The target is a methyltransferase type 11 domain-containing protein from a bacterium.

Target sequence: MIILGLLQKYLQQDKVSRICEFGGGDSCFYEGFRKIYNKAYYKVLDNSTKGVDLFNNKYKNTPPFLQDAQICNLLIDLPKAELTFDIVFSAGLIEHFDKYHTQTMIKRHFDFTKDNGIVLITYPTPTLLYRIIRKFAEILKVWKFHDERALFFDEVHDSAKEYGELLARKLNFAIGLTQEVLVYKKIKENK

Starting design, a binder of 63 residues: QSPFKNGREVVRNFFRGQRDFLRALRDYGRGAPLEDLRAAFLRYLAAYMRNRRYLMWRAFFEN

Computed backbone of the complex, before any changes:
């Protein structure tokens, strides 16, 4: 477990009581997180009613203090005071916005995170293989991910560094993957 | 449970798709119809996207 190992390195497992996934829909990550953080509350925030309903229906017969999915527009909605999370993460989310809204989405991760909590963000980065495949897809007119903007580290980090300290940067070179993973510690907010 | 029942098959299909696309590209350069190249690339692109999703999920929970 590479990413869960990073999370456990920077935040002790028994100090994690609240976990939030941004844009997860019906979430492919929840059950894996549940195995490790077996007592933590897991929240999914997404603007898709279909994904939220699928998640909640799947777990309708489980205790409600374990997990919940909620419709949320993260571009405009802020957390209620004191209802923040020890871990906030997204996988494959921030690249689907224009530059300004990508900045807002990055900031929102920290808004939902407790002071000294952990933010993890993954996004595609334009490696050589990604650029070649995308170019062929565009030439052949079969690229169906029109809103995806592969992101450079500097675009993401320049937005995030105001709100968090970078703990880890991993470029995942695994076969055909163009993913970059960033882990931040939320800087304590001044009042 | 994992949403990916057979991760080795996902990776294998990516490499198979890549091989088949490169063959189709060669064949197109030798006069094969564009439709054959486009079909091979669509299969490769689908395998690439599934592999990307699998490896993203695997990075959380597996080595």

The structures and the effects on binding described here were all computed, by judging modelled complexes, and none was measured.

The first trial made one replacement in the starting design, which served as the first parent (the best design so far). This was Ala59Phe, near the end of the binder's second helix. Ala59 lay against the target's Ile3, and its backbone hydrogen-bonded to the backbones of Ile2 and Ile3. Carrying Ala59Phe, the binder was predicted to bind the target less readily than the parent, which was kept. Phe59 reached Ile2, Ile3, Asn172 and Val181, but the backbone hydrogen bonds were gone from the model. The likely reason is size: a large ring was a poor exchange for a small side chain here.

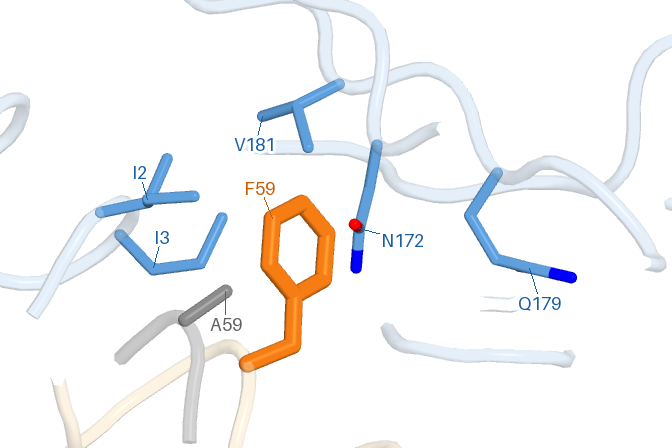
Close-up of Ala59Phe, with the old side chain in gray, the new one in orange and the target's Ile2, Ile3, Asn172, Gln179 and Val181 in blue. Dashes in these pictures mark polar contacts in a single prediction; the description keeps to bonds found in a majority of the models.

The next trial paired Phe21Trp, on the binder's first helix, with Tyr48Phe, on its second. Phe21 had rested on the target's Phe136, and Tyr48 on Ile133 and Gly176. By prediction, the paired change seemed to hurt, and the parent stayed the starting design. Trp21 moved to Ile133, while Phe48 met Ile175 and Leu177. Elsewhere, the binder's Asn51 lost a side-chain hydrogen bond to the backbone of Ile175, and its Met49 lost Trp143. With two replacements made together, the contacts cannot say which was responsible.

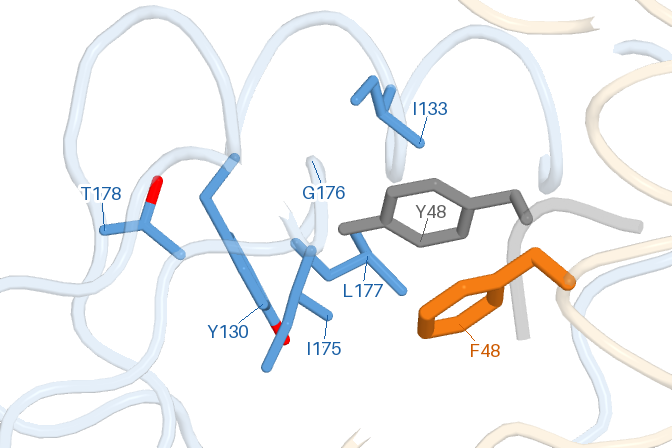
Close-up of Tyr48Phe, with the target's Ile133, Ile175, Gly176 and Leu177 among the residues drawn.

Tyr44Phe followed, in the middle of the second helix, where Tyr44 lay against the target's Ile133. Under this variant, interaction with the target was predicted to be disfavoured, so the parent was unchanged. The model could not place Phe44 reliably. The replacement removes only a hydroxyl group, so the polarity of that group probably mattered, although the parent's contacts showed no polar partner for it.

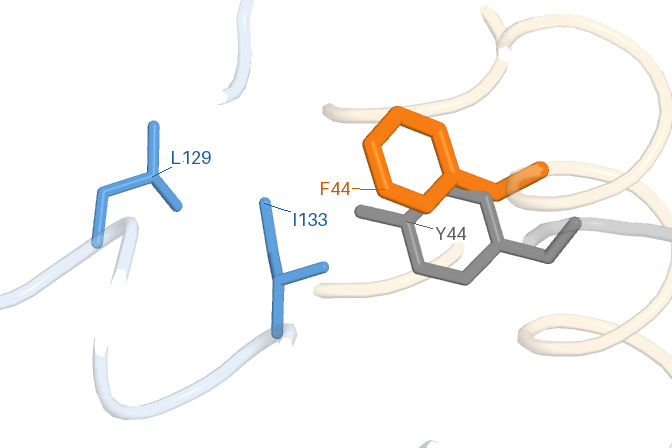
Close-up of Tyr44Phe beside the target's Leu129 and Ile133.

Met49Phe came next, one turn further along the same helix. Met49 touched the target's Trp143 and Phe145. In the Met49Phe variant, recognition of the target was predicted to be better, and the replacement was carried forward into a new parent. Phe49 kept both aromatic neighbours and added Glu148 and Leu177. The binder also shifted its pose: Tyr44 now hydrogen-bonded through its side chain to the backbone of Ile175, and Gln18 did the same to Ala174. An aromatic side chain probably suited this largely aromatic patch better than a flexible methionine did.

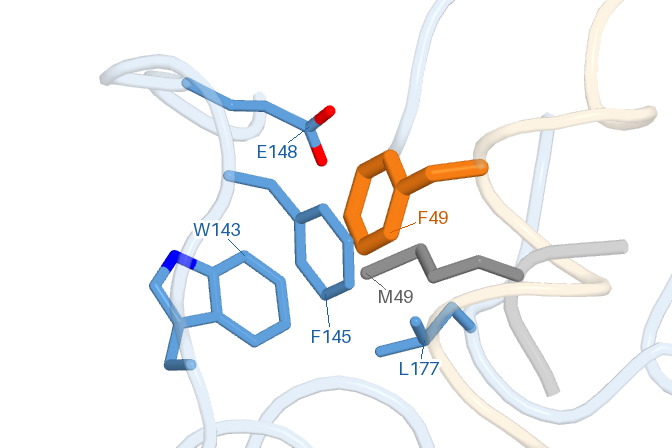
Close-up of Met49Phe against the target's Trp143, Phe145, Glu148 and Leu177.

On this parent, Arg52Tyr was combined with Ala59Leu, both on the second helix. Arg52 formed a salt bridge with the target's Glu148 and a hydrogen bond to His96, while Ala59 only grazed the residues from Met1 to Leu4. With both replacements, the binder was predicted to bind the target much less readily, and the parent was retained. Neither new side chain could be placed with confidence. Tyrosine carries no positive charge to pair with Glu148, which may explain part of the loss, but the trial does not separate the two changes.

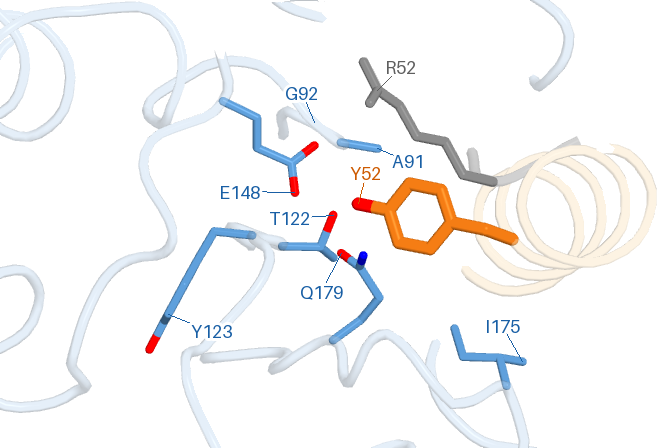
Close-up of Arg52Tyr, laid onto the earlier design's pose, near the target's Glu148, Ile175 and Gln179.

Phe15Tyr, on the first helix, was then tried with Arg53Lys, on the second. Phe15 lay against the target's Ala174. Arg53 paired with Glu21, touched Phe29 and made side-chain hydrogen bonds to the backbones of Gly24 and Ala91. The combined change seemed, by prediction, to hurt badly, and the parent was kept. Tyr15 still met Ala174. Lys53 kept a positive charge but paired with Asp26 instead, and touched Cys28. Lysine has fewer hydrogen-bonding groups than arginine, which may account for the lost backbone bonds, though the share of each replacement is unknown.

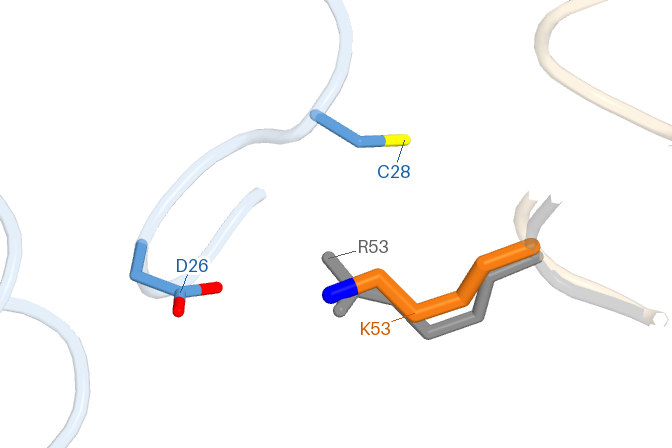
Close-up of Arg53Lys, with the old binder laid onto the new pose, beside the target's Asp26 and Cys28.

The following trial joined Val11Ile, on the first helix, to Phe49Arg. Val11 had no steady contact with the target, whereas Phe49 touched Trp143, Phe145, Glu148 and Leu177. Under this double variant, interaction with the target was predicted to be favoured, and both replacements were carried forward. Ile11 also lacked a steady contact, and Arg49 merely skimmed Phe145. The pose shifted again, bringing Phe15 to Ile175, Tyr44 to Ile133 and Tyr48 to Leu129. The contacts at the two changed positions do not explain the gain, and neither replacement can be credited alone.

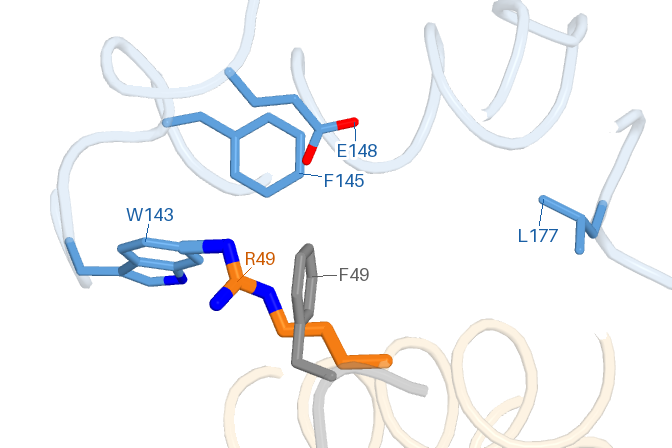
Close-up of Phe49Arg near the target's Trp143, Phe145, Glu148 and Leu177.

Phe61Asn tested the far end of the second helix, where Phe61 sat among the target's Leu4, Phe29, Gly32 and Phe33. In this variant, recognition of the target was predicted to be poorer, and the parent did not change. Asn61 made only slight contact with Met1, Cys28 and Gly32, and the neighbouring Trp57 lost its contact with Phe29. A small polar side chain was probably a weak substitute for an aromatic ring in a mostly nonpolar setting.

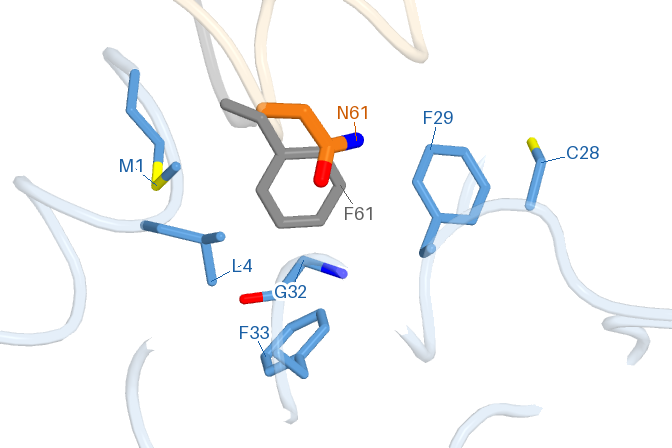
Close-up of Phe61Asn, with the target's Leu4, Cys28, Phe29 and Phe33 among the residues drawn.

Ala59Phe was now made on the parent carrying Ile11 and Arg49. Ala59 again touched the target's Ile3 and shared backbone hydrogen bonds with Ile2 and Ile3. Bearing Phe59, the binder was predicted to bind the target much less readily, and the parent held. Phe59 met Ile3, Asn172 and Val181 but kept only the backbone bond with Ile3. The pose moved, and Tyr48 lost both Leu129 and Ile133. Added bulk at this position is again the likely cause.

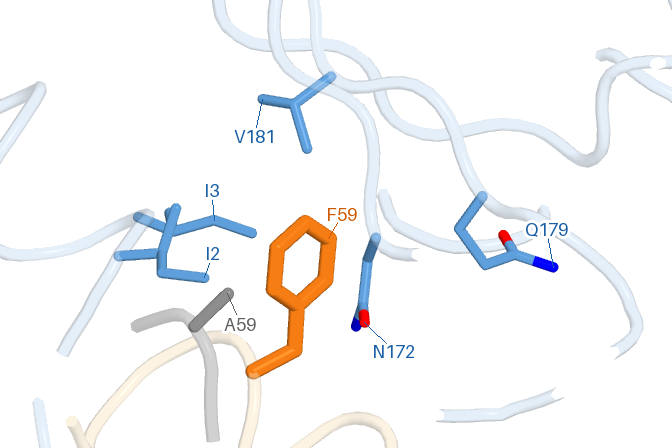
Close-up of Ala59Phe in the parent with Arg49, beside the target's Ile2, Ile3, Asn172 and Val181.

Leu37Val and Ala59Leu were tried together, both on the second helix. Leu37 touched the target's Leu140, and Ala59 held its place beside Ile2 and Ile3. The pair of changes seemed, by prediction, to hurt, and neither was kept. Val37 still reached Leu140. Leu59 preserved both backbone hydrogen bonds and gained Asn172 and Gln179, but Asn51 lost its hydrogen bond to the backbone of Ile175. The bulk of Leu59 may have been unwelcome, though Val37 could also have contributed.

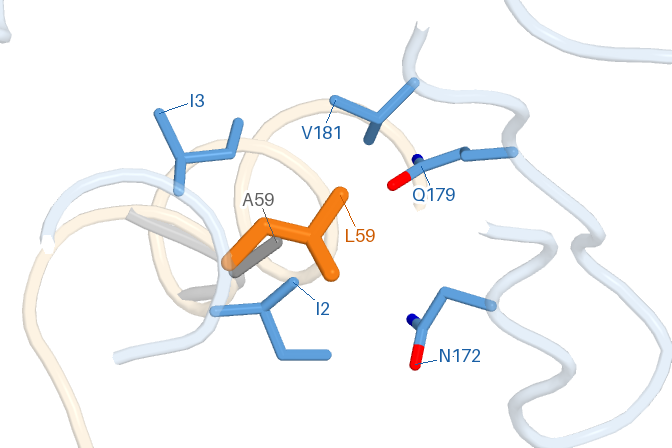
Close-up of Ala59Leu beside the target's Ile2, Ile3, Asn172 and Gln179.

Phe21Trp was then paired with Leu45Phe. Phe21 lay on the target's Phe136, and Leu45, on the second helix, just brushed Ile133 and Phe145. Under the double variant, interaction with the target was predicted to be strongly disfavoured, and the parent remained. Trp21 stayed on Phe136, while Phe45 spread across Ile133, Ala137, Trp143, Lys144 and Phe145. Tyr48 lost Leu129 and Arg52 lost Pro124. Such a gain in contact at position 45 does not explain the poor result, and the two changes cannot be separated.

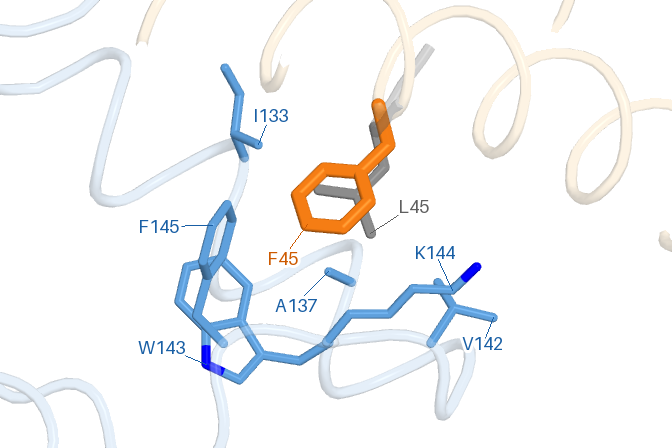
Close-up of Leu45Phe among the target's Ile133, Ala137, Trp143, Lys144 and Phe145.

Phe61Ala returned to the end of the second helix, where Phe61 still sat among the target's Leu4, Phe29, Gly32 and Phe33. In the Phe61Ala variant, recognition of the target was predicted to be much poorer, and the parent stood. Ala61 could not be placed reliably. Alanine is nonpolar but far smaller than phenylalanine, so the loss of the ring's size is the probable reason.

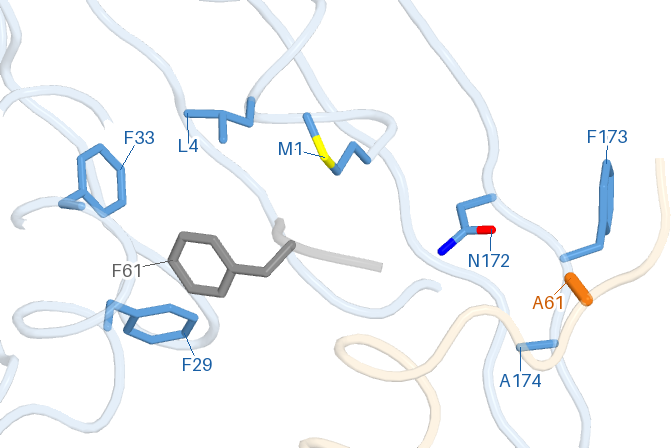
Close-up of Phe61Ala, laid onto the earlier design's pose, near the target's Leu4, Phe29 and Phe33.

Ala59His placed a polar, aromatic side chain where Ala59 had touched the target's Ile3 and bonded through its backbone to Ile2 and Ile3. With His59, the binder was predicted to bind the target less readily, and the parent was kept. His59 retained both backbone hydrogen bonds and added contacts with Ile2 and Asn172. Asn51, however, lost its bond to the backbone of Ile175. Size again seems the likeliest obstacle, since a polar ring brought no predicted benefit.

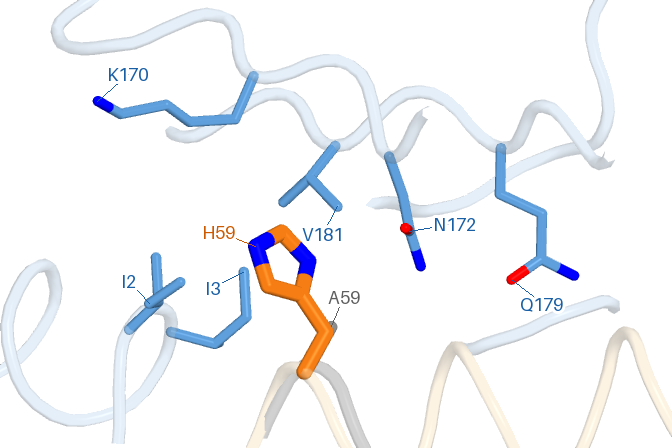
Close-up of Ala59His beside the target's Ile2, Ile3, Lys170 and Asn172.

Arg49Phe was next combined with Asn51Val, two residues along the second helix. Arg49 only skimmed the target's Phe145, while the side chain of Asn51 hydrogen-bonded to the backbone of Ile175. Together the changes seemed, by prediction, to help, and both were carried forward, with Ile11 retained. Phe49 settled on Trp143 and Val51 on Ile175. Tyr48 gained Leu177 and Phe14 gained Ile133. Nonpolar contact probably made up for the lost hydrogen bond, but the trial does not show which replacement mattered more.

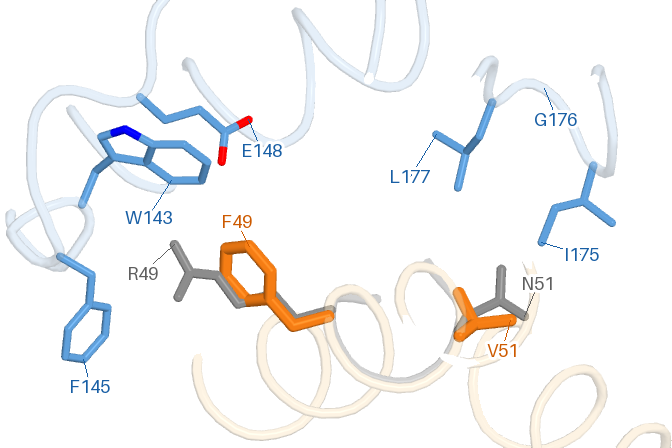
Close-up of Arg49Phe and Asn51Val near the target's Trp143, Phe145, Ile175 and Leu177.

Ala59Phe was made once more, on the parent with Phe49 and Val51. Ala59 had the same contact with the target's Ile3 and the same backbone bonds to Ile2 and Ile3. Under this variant, interaction with the target was predicted to be disfavoured, leaving the parent in place. Phe59 kept both backbone bonds and touched Ile2, Ile3, Lys170, Asn172 and Val181. The backbones of Arg52 and Leu55 also gained hydrogen bonds, to Gln179 and Asn172. These added contacts do not explain the result; a cost of fitting the larger side chain is one possibility.

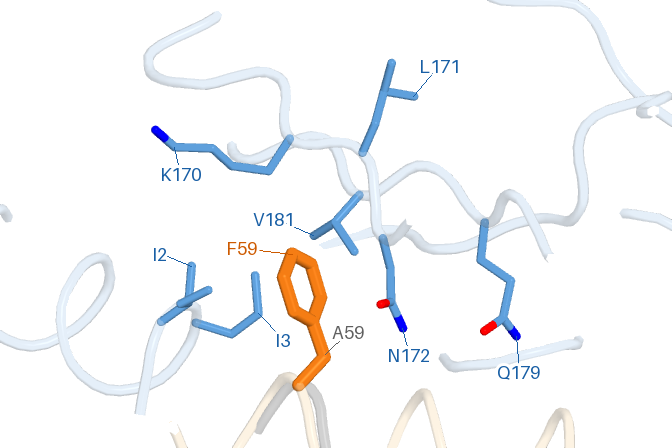
Close-up of Ala59Phe in the parent with Phe49 and Val51, near the target's Ile2, Ile3, Lys170, Asn172 and Val181.

Lys5Gly, in the loop before the first helix, was then joined to Ala59Phe. Lys5 had no steady contact with the target, and Ala59 was placed as before. In this double variant, recognition of the target was predicted to be poorer, and neither replacement was kept. Gly5 touched nothing steadily, and Phe59 made the same contacts as in the preceding trial. Trp57 lost Phe29 and Met56 lost Gly92. The bulk of Phe59 may again have been a burden, but any effect of Gly5 cannot be separated from it.

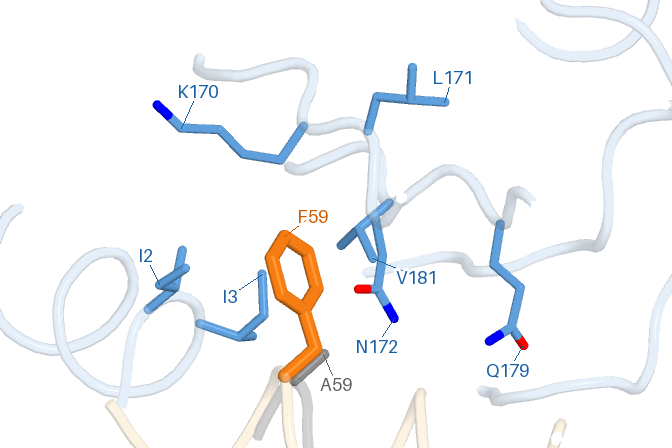
Close-up of Ala59Phe, from the variant that also carried Lys5Gly, near the target's Ile2, Ile3, Lys170 and Asn172.

The best design overall was therefore the parent with Val11Ile, Met49Phe and Asn51Val relative to the start, and it was predicted to bind far better than the starting design.

Final design: QSPFKNGREVIRNFFRGQRDFLRALRDYGRGAPLEDLRAAFLRYLAAYFRVRRYLMWRAFFEN

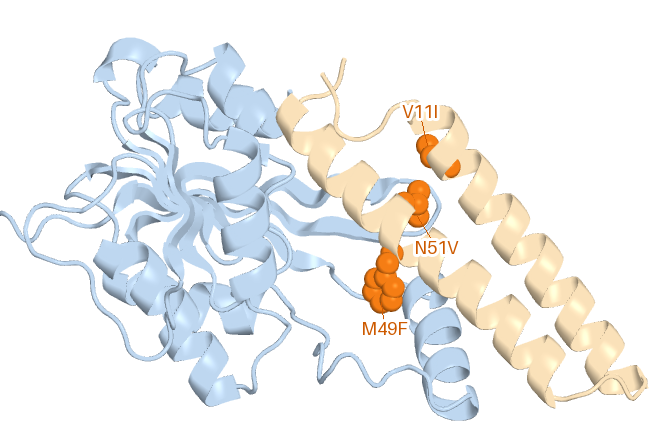
The whole final complex, with the target in pale blue, the binder in pale orange and the side chains that differ from the start shown as orange spheres.

The predictions favor a binder whose second helix carries most of the interface. At its far end, position 61 wants a large aromatic side chain against the target's Leu4, Phe29 and Phe33; both asparagine and alanine were predicted to be worse. Position 59 wants to stay small beside Ile2 and Ile3. Phenylalanine alone and histidine alone were each disfavoured there, even when the backbone hydrogen bonds survived, and leucine fared no better in combinations.

In the middle of the helix, tyrosine is favored over phenylalanine at position 44. At position 49, phenylalanine is favored over methionine near Trp143, but its standing against arginine is unsettled, because those exchanges came with other changes. Valine at position 51, against Ile175, is promising on the same terms. Arginine at position 52 offers a charge to Glu148, and arginine at position 53 can also meet acidic residues; replacing either is a risk, though neither was tested alone.

On the first helix, Phe15 and Phe21 supply nonpolar contact with Ile175 and Phe136. Their replacements appeared only in losing pairs, so keeping them is the cautious choice. Above all, more contact did not reliably mean a better prediction: bulk should be added only where the target has room for it.